# Changes to an antibody Fv at its interface with a multi-ubiquitin domain-containing protein

The target is a multi-ubiquitin domain-containing protein from Bacillota.

Target sequence, possibly a single domain: MEQNFKKVYVGVELEVSPEGKVRPVSITYVDGITYEVDRVRQVTRAHATKVVGTGIRYSIVVKGKDTFLFEDEGKWFVEGHAEN

Starting Fv, with VH and VL each numbered sequentially: VH: QVQLVQSGAEVKKPGSSVKVSCKASGYTFSYYEIHWVRQAPGQGLEWMGIILPLYGTPYYNQRFKGRVTITADESTSTAYMELSSLRSEDTAVYYCARLGGDGEEEYYWGQGTLVTVSS VL: DIVMTQTPLSLSVTPGQPASISCRSSQSLVGLNGISLLHWYLQKPGQSPQLLIYKVSNRASGVPDRFSGSGSGTDFTLKISRVEAEDVGVYYCMQSLGDTVTFGQGTKLEIK

This is the structural model for those sequences.
């Protein structure tokens, strides 16, 4: 049985419009390294919300590669590396 | 339950423009990218562009840049594609489609809108 | 742009016989999580395209198990173990890596 996912909590710089729309702009890991979010493709309540019904998944592009950014009750995380 | 319903067929003259609508229902319109794809008679599928309605920023296939405008109206849950400076080669069925980010398991296509460009 | 090349461009198959369609990309389709972002669509005559396979090998809802996908990186295959009359149409591979989407040219499947 293999586990491909763990929560890696990150800092996030957000833009919030006058209409209250939230856009993640950058992600900062605990080591202090910040990555720009180049694009948001999709905002869904899909995978992370199976555990918590209010969670949001952002399908984003970081350094030209697709990844997921999750928000749940004010905490932000990415999927961590699974150890093989 | 998810539906994408497009506007009806159109006949246009060369040099004019067309605006096709795509009304979404059964899901949160703002949170999912809408793609536009066309298909000329007897030809394959050609991707035109995309928009995430939440942010309103479209991205285009470079072949169409300058002629295509994609917009979304969150209040009516409707996406639009406008193609200007029409040519006979633009005669096609135009589809709107909902596609997931990196290969989501559920996809939905509109019924298609035939646009005929003839003199 | 990532160029998607399908072979063959048409197939005539006796009902009950297998069919195989190849799709090659001009560059790797591997995303951040190691999964190739390659999908297969079927467009039946007079219909909108329908998803068959997503992310190489996952069957979409309602797709019979006689359809299977395989491959990685740049080289992908769709197989139909036993072709049925309802399988007639045009099959497209599609890539969704990065900023753009591209389709293969299509493979027309006909019944002999």
């Amino acid at each position: 049985m293999e586990q491909n996912f763990k929560k890696v909590y990150v800092g996030v710089e957000l833009e919030v419009s006058p209409e209250g729309k939230v856009r993640p702009v950058s992600i900062t890991y605990v080591d202090g390294i910040t990555y720009e979010v180049d694009r948001v493709r999709q905002v869904t309540r899909a995978h992370a919300t199976k555990v918590v019904g209010t969670g949001i998944r952002y399908s984003i592009v970081v350094k030209g590669k697709d990844t997921f950014l999750f928000e749940d009750e004010g905490k932000w995380f990415v999927e961590g590396h699974a150890e093989n | 339950q998810v539906q994408l319903v497009q506007s009806g067929a159109e006949v246009k003259k060369p040099g004019s423009s067309v605006k096709v609508s795509c009304k979404a229902s059964g899901y949160t319109f703002s949170y999912y990218e809408i793609h536009w794809v066309r298909q000329a008679p007897g030809q394959g599928l050609e991707w035109m562009g995309i928009i995430l309605p939440l942010y309103g920023t479209p991205y285009y296939n470079q072949r169409f840049k300058g002629r295509v405008t994609i917009t979304a109206d969150e209040s009516t849950s409707t996406a639009y594609m406008e193609l200007s400076s029409l040519r006979s080669e633009d005669t096609a069925v135009y589809y709107c489609a909902r596609l997931g980010g990196d290969g989501e398991e559920e996809y939905y296509w509109g019924q298609g809108t035939l646009v005929t460009v003839s003199s | 742009d990532i160029v998607m090349t399908q072979t063959p461009l048409s197939l005539s198959v006796t009902p009950g016989q297998p069919a195989s369609i190849s799709c090659r990309s001009s560059q790797s389709l591997v995303g951040l999580n190691g999964i190739s972002l390659l999908h297969w669509y079927l467009q039946k005559p007079g219909q909108s395209p329908q998803l068959l396979i997503y992310k190489v090998s996952n069957r979409a809802s309602g797709v019979p198990d006689r359809f299977s996908g395989s491959g990685s990186g740049t080289d992908f295959t769709l197989k139909i173990s036993r072709v049925e009359a309802e399988d007639v149409g045009v099959y497209y591979c599609m890539q969704s890596l990065g900023d753009t989407v591209t389709f293969g040219q299509g493979t027309k499947l006909e019944i002999k």

All structures and outcomes described here are computed predictions, untested by experiment.

## Trial 1

VH receives p.Thr28Val in CDR-H1, with p.Leu54Phe and p.Tyr55Arg in CDR-H2. The starting design has no reliable placement on the target, so its contacts are unknown. With these changes, predicted binding weakens. The variant's placement is also uncertain, leaving the loss unexplained, and the starting design remains the current lead.

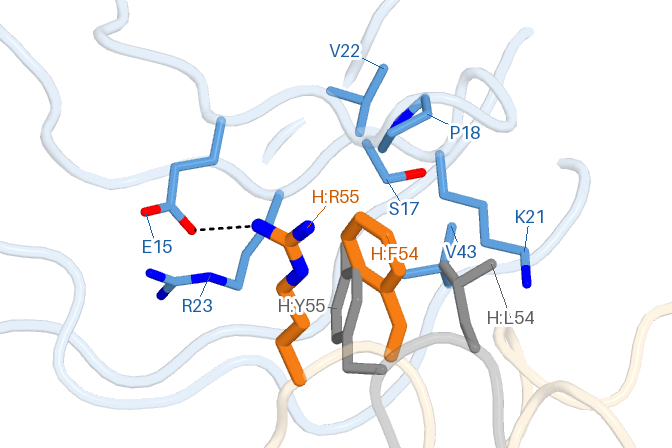
VH p.Tyr55Arg and p.Leu54Phe, with old side chains in gray, new ones in orange and target residues, including Lys21, Val22 and Arg23, in blue. In every panel, a dashed line is a polar contact in that particular model; a bond that most other predictions lack is treated as absent in the text.

## Trial 2

VH p.Tyr55Leu and p.Glu104Gly accompany VL p.Asp99Glu, all at positions without known partners. These changes are expected to lower affinity for the target. Glycine may loosen CDR-H3, but no dependable structure is available to support that inference.

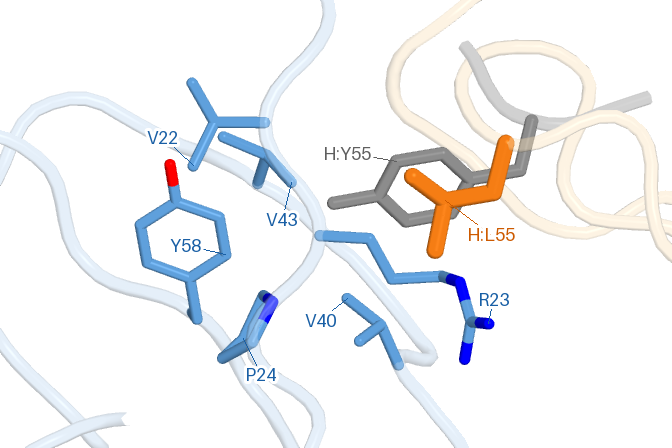
VH p.Tyr55Leu, shown with target Val22, Arg23 and Val40.

## Trial 3

VH p.Pro53Glu and p.Glu104Trp, with VL p.Leu32Glu, alter three loops whose contacts are undefined. It would seem from the model that they leave affinity lower. The binding geometry stays unresolved, and no single change can be blamed.

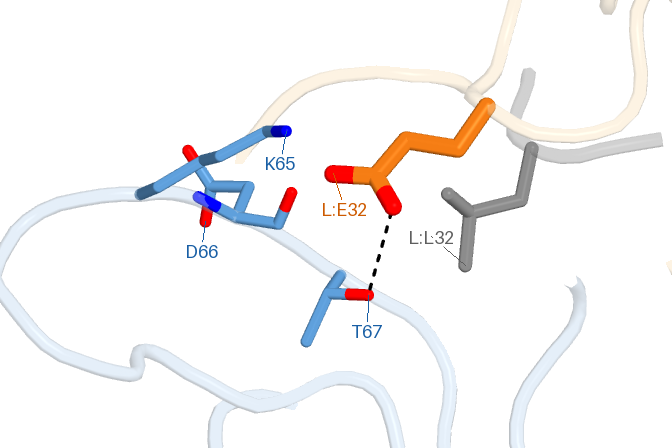
VL p.Leu32Glu with target Lys65, Asp66 and Thr67, the old binder superposed on the new pose.

## Trial 4

VH p.Glu33Asp shortens an acidic side chain in CDR-H1, alongside VL p.Gly31Asn and p.Ser96Asp; the original contacts are again unknown. The model estimates that this combination diminishes binding. It offers no trustworthy arrangement of the complex to explain why.

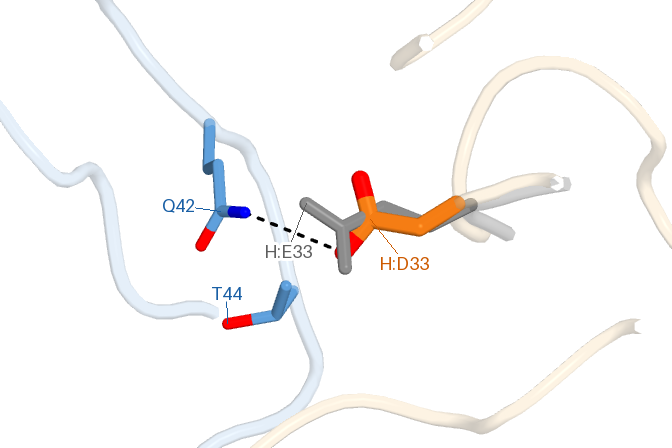
VH p.Glu33Asp with target Gln42 and Thr44, the old binder superposed on the new pose.

## Trial 5

VH p.Glu33Tyr and p.Asp102Asn remove two acids of undetermined role, while VL p.Gly98Glu adds one to CDR-L3. After these changes, the binder is predicted to lose affinity relative to the current lead. Its position is too uncertain to interpret.

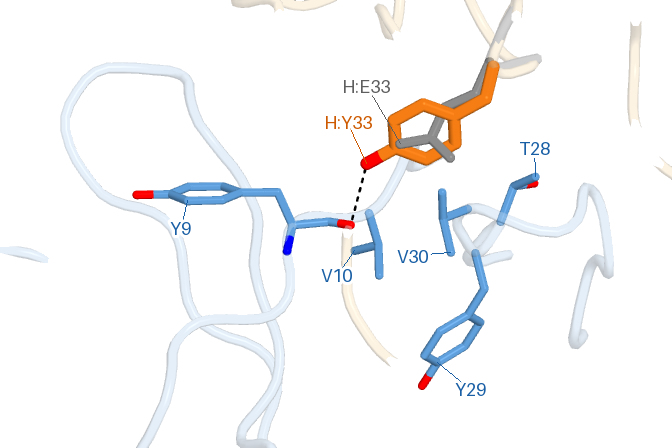
VH p.Glu33Tyr with target Tyr9, Val10 and Tyr29, the old binder superposed on the new pose.

## Trial 6

VH p.Tyr55Val, p.Tyr59Arg and p.Gly101Arg replace residues with no established contacts. With this set, modelled binding weakens. Two added arginines might be repelled by basic parts of the target, although without a settled pose this is conjecture.

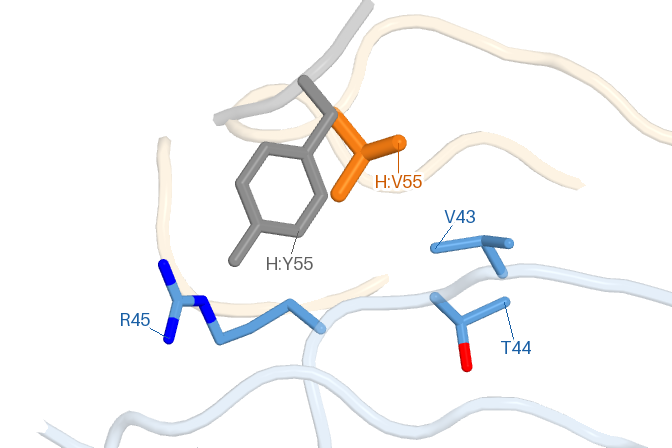
VH p.Tyr55Val with target Val43, Thr44 and Arg45, the old binder superposed on the new pose.

## Trial 7

Still on the unplaced starting design, VH p.Glu33Asp and p.Glu104Asp shorten two acids, and VL p.Asp99Leu makes a CDR-L3 position hydrophobic. These changes are expected to raise affinity, and the variant becomes the current lead.

A defined interface now emerges. VH Asp33 forms a salt bridge with target Arg39 and rests against Arg41, while VH Asp104 hydrogen-bonds to target Gln42. VL Leu99 lies against target Asp38, Arg39 and Val61, where an aspartate would plausibly meet repulsion from Asp38. Because VH p.Glu33Asp also appears in the unfavorable trial 4, any benefit it brings seems to depend on the accompanying changes.

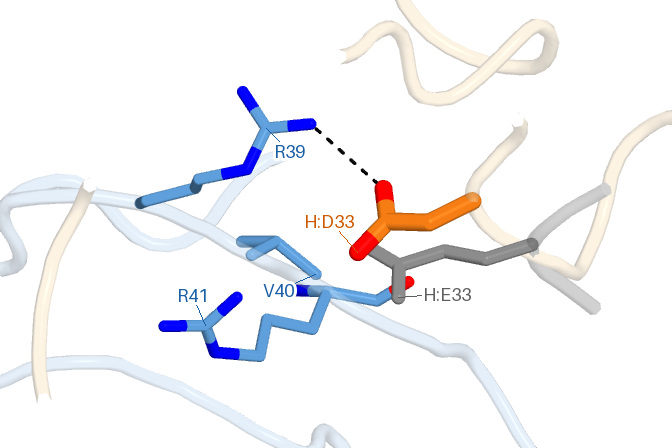
VH p.Glu33Asp, shown with target Arg39, Val40 and Arg41.

## Trial 8

VH p.Tyr107Phe joins VL p.Asn33His and p.Ser96Thr. Of the old residues, only VL Ser96 engages the target consistently, through a backbone hydrogen bond to Arg41. It would seem that the changes leave predicted affinity higher, and all three are carried forward.

VL His33, in CDR-L1, meets target Phe68 and Glu79 and hydrogen-bonds to the latter. A polar ring suits this aromatic and acidic patch and may explain the gain, since VH Phe107 makes no lasting contact and VL Thr96 only grazes the target. Other contacts shift too, however. VH Thr57 gains a backbone hydrogen bond to target Arg39 and VL Leu32 reaches target Asp66, while VL Leu37, Leu97 and Gly98 lose contacts along target residues 64 to 66.

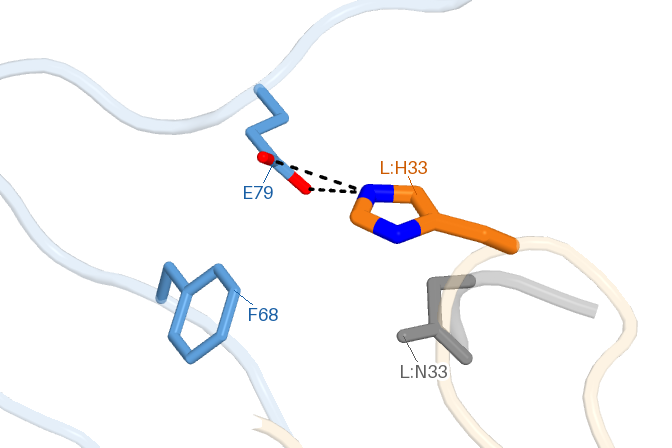
VL p.Asn33His, shown with target Phe68 and Glu79.

## Trial 9

VH p.Asp33Glu and VL p.His33Asn restore two starting residues, alongside VL p.Val30Leu. The outgoing aspartate engages target Arg39 and Arg41, the histidine touches Phe68 and Glu79, and the valine has no regular partner. The model estimates that these changes diminish binding, so they are discarded.

VH Glu33 forms salt bridges with both arginines, but VL Asn33 and Leu30 make no stable contact. Losing the histidine's interactions is a likely cost, although VH Thr57 also loses its bond to target Arg39. An additional salt bridge does not guarantee a better prediction.

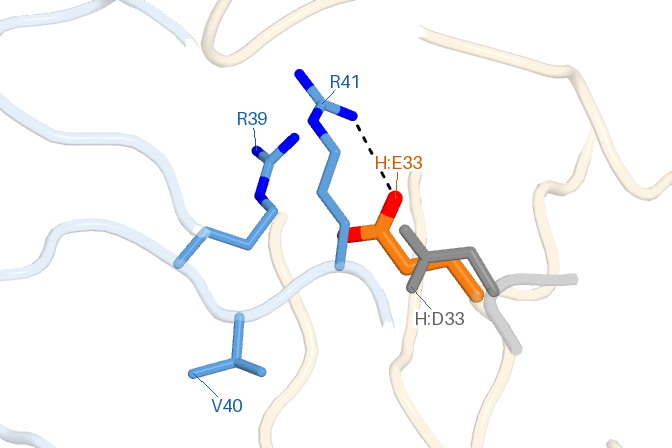
VH p.Asp33Glu, shown with target Arg39, Val40 and Arg41.

## Trial 10

VH p.Asp102Thr in CDR-H3 is paired with VL p.Leu97Asn in CDR-L3. VH Asp102 sits against the like-charged target Asp66, which VL Leu97 merely brushes. After these changes, the binder is predicted to show a large gain in affinity, and it becomes the current lead.

VH Thr102 now contacts target Phe68, and the bond between VH Asp104 and target Gln42, seen in trial 7, reappears. VL Asn97 remains peripheral, and VL Leu32 leaves target Asp66. Relief of charge repulsion is the most plausible explanation, though neither change is tested alone. Removing the same charge does not rescue the different combination in trial 5.

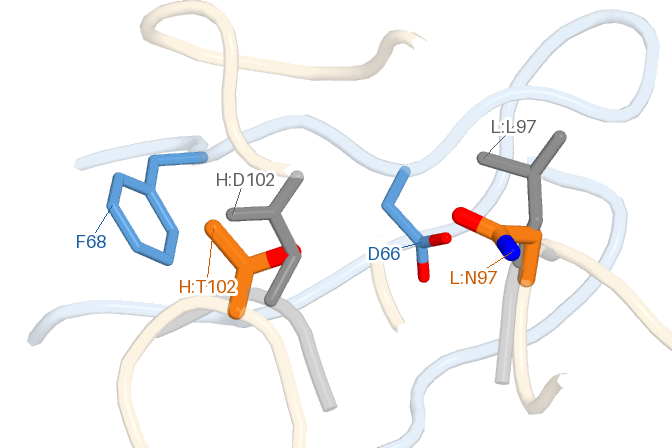
VH p.Asp102Thr and VL p.Leu97Asn, shown with target Asp66 and Phe68.

## Trial 11

The changes are VH p.Gly103Glu and p.Asp104Asn, with VL p.Gly98Ile. The backbone of VH Gly103 hydrogen-bonds to target Arg57, and that of VL Gly98 to target Arg41 and Asp66; VH Asp104 bonds to target Gln42. With these replacements, predicted binding weakens sharply. The Fv can no longer be placed reliably. One or both glycines may permit a close backbone approach that larger residues prevent, although the lost negative charge could also matter.

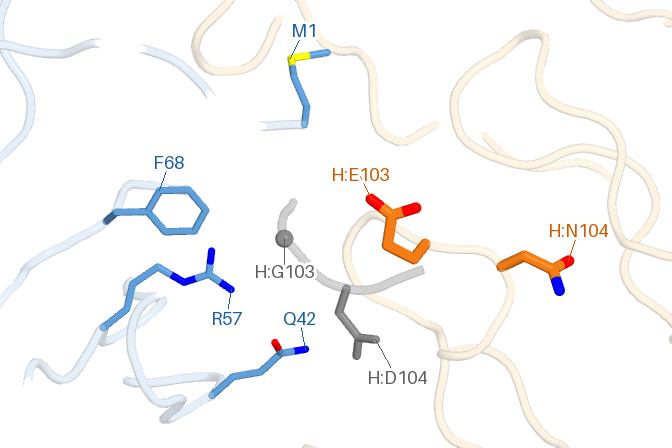
VH p.Gly103Glu and p.Asp104Asn with target Gln42, Arg57 and Phe68, the variant superposed on the earlier design's pose.

## Trial 12

VH p.Leu54Met accompanies VL p.His33Tyr and p.Gly98Tyr. In the current lead, VH Leu54 touches target Lys21 and Val43, VL His33 meets target Phe68 and Glu79, and VL Gly98 bonds to target Arg41 and Asp66. It would seem that the changes leave modelled affinity much lower.

VH Met54 keeps a backbone bond to target Lys21 but packs only against Val43. VL Tyr33 retains target Phe68 and the bond to Glu79, and also reaches Phe5. VL Tyr98, however, loses both backbone bonds, and target Arg41 is further deprived of its salt bridge with VH Asp33 and its bond to VL Thr96. Bulk at VL 98 probably disrupts this network, consistent with trial 11.

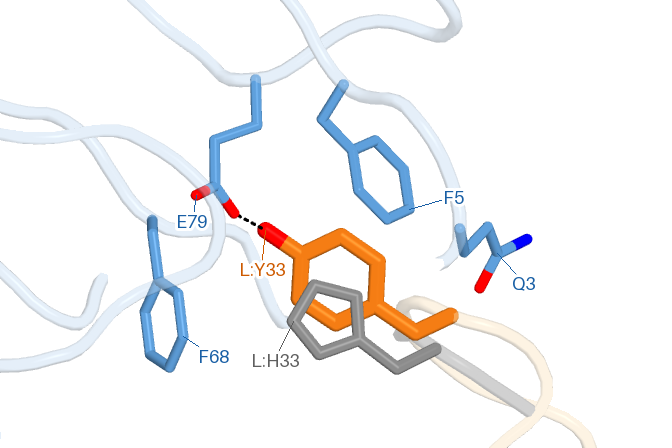
VL p.His33Tyr, shown with target Phe5, Phe68 and Glu79.

## Trial 13

VH receives p.Asp33Ala, p.Leu52Phe and p.Asp104Pro. Beforehand, Asp33 pairs with target Arg39 and Arg41, Leu52 lies against target Val40 and Arg41, and Asp104 bonds to target Gln42. These changes are expected to lower affinity greatly. No dependable pose remains. Alanine cannot form the salt bridges, but crowding by phenylalanine or loop distortion by proline may also contribute.

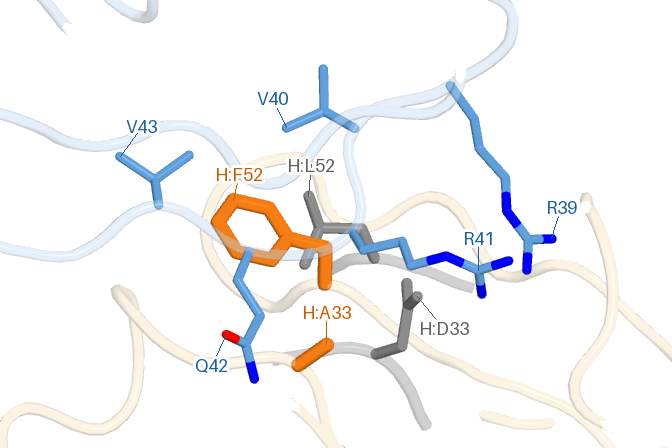
VH p.Leu52Phe and p.Asp33Ala, shown with target Arg39 through Val43.

## Trial 14

VH p.Asp33Thr and p.Gly103Phe replace the acid that pairs with target Arg39 and Arg41 and the glycine that bonds to target Arg57. The model estimates that they diminish binding severely, and the variant's contacts cannot be assigned. The result echoes trials 11 and 13, suggesting a need for charge at VH 33, minimal bulk at VH 103, or both.

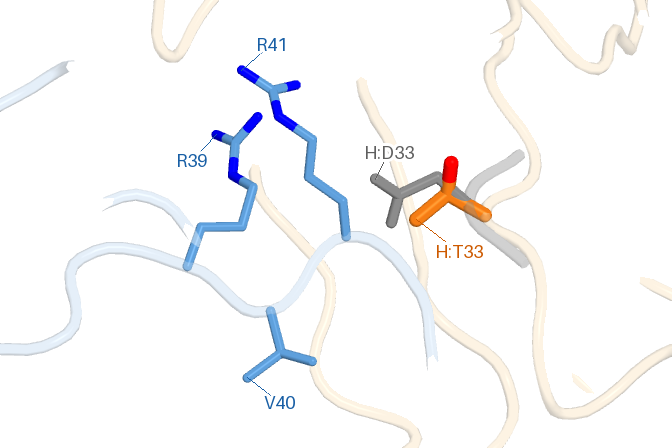
VH p.Asp33Thr, shown with target Arg39, Val40 and Arg41.

## Trial 15

VH p.Tyr55Gln is combined with VL p.Thr96Glu. The tyrosine covers target Val22, Arg23 and Val40 and hydrogen-bonds to the Val22 backbone, while the threonine's backbone bonds to target Arg41. After these changes, the binder is predicted to show a large loss in affinity relative to the current lead. Its placement becomes uncertain. Glutamine probably cannot replace the ring's packing, and glutamate may disturb the arrangement around target Arg41 despite its complementary charge.

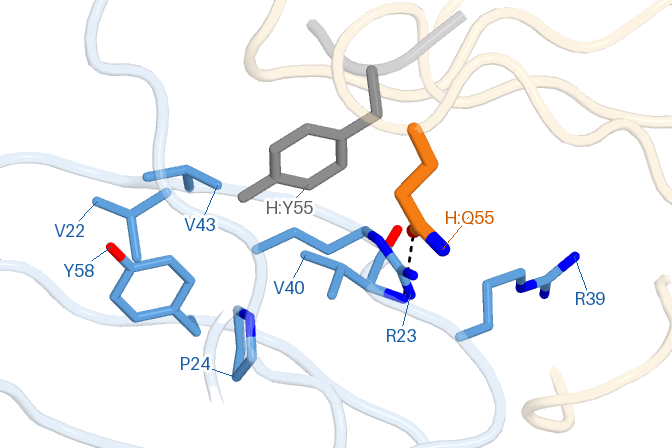
VH p.Tyr55Gln, shown with target Val22, Arg23 and Val40.

## The resulting design and the target's preferences

The best design is that of trial 10, with predicted binding far better than at the start. It carries VH p.Glu33Asp, p.Asp102Thr, p.Glu104Asp and p.Tyr107Phe, together with VL p.Asn33His, p.Ser96Thr, p.Leu97Asn and p.Asp99Leu.

Final Fv: VH: QVQLVQSGAEVKKPGSSVKVSCKASGYTFSYYDIHWVRQAPGQGLEWMGIILPLYGTPYYNQRFKGRVTITADESTSTAYMELSSLRSEDTAVYYCARLGGTGDEEFYWGQGTLVTVSS VL: DIVMTQTPLSLSVTPGQPASISCRSSQSLVGLHGISLLHWYLQKPGQSPQLLIYKVSNRASGVPDRFSGSGSGTDFTLKISRVEAEDVGVYYCMQTNGLTVTFGQGTKLEIK

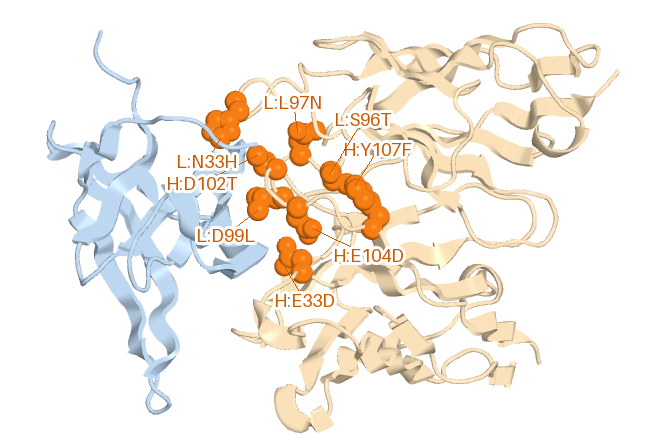
The whole final complex, with the target in pale blue, the binder in pale orange and side chains that differ from the start as orange spheres.

The predictions favor an interface centered on the target strand from Asp38 to Val43. An acid at VH 33, aspartate in the best design, pairs with target Arg39 and Arg41. VH Asp104 offers a short hydrogen-bonding partner to target Gln42, and VH Tyr31 bonds backbone to backbone with target Val43. Leucines at VH 52, VH 54 and VL 99, with tyrosine at VH 55, supply the surrounding packing, while framework VH Glu74 pairs with target Lys21. At the target patch of Asp66, Phe68 and Glu79, the preference is for a small neutral residue at VH 102 and a hydrogen-bonding ring at VL 33.

The predictions argue against acids facing target Asp38 or Asp66, a neutral residue at VH 33, loss of the ring at VH 55, and bulky replacements for VH Gly103 or VL Gly98. Because every trial combines several changes, each of these preferences remains an inference.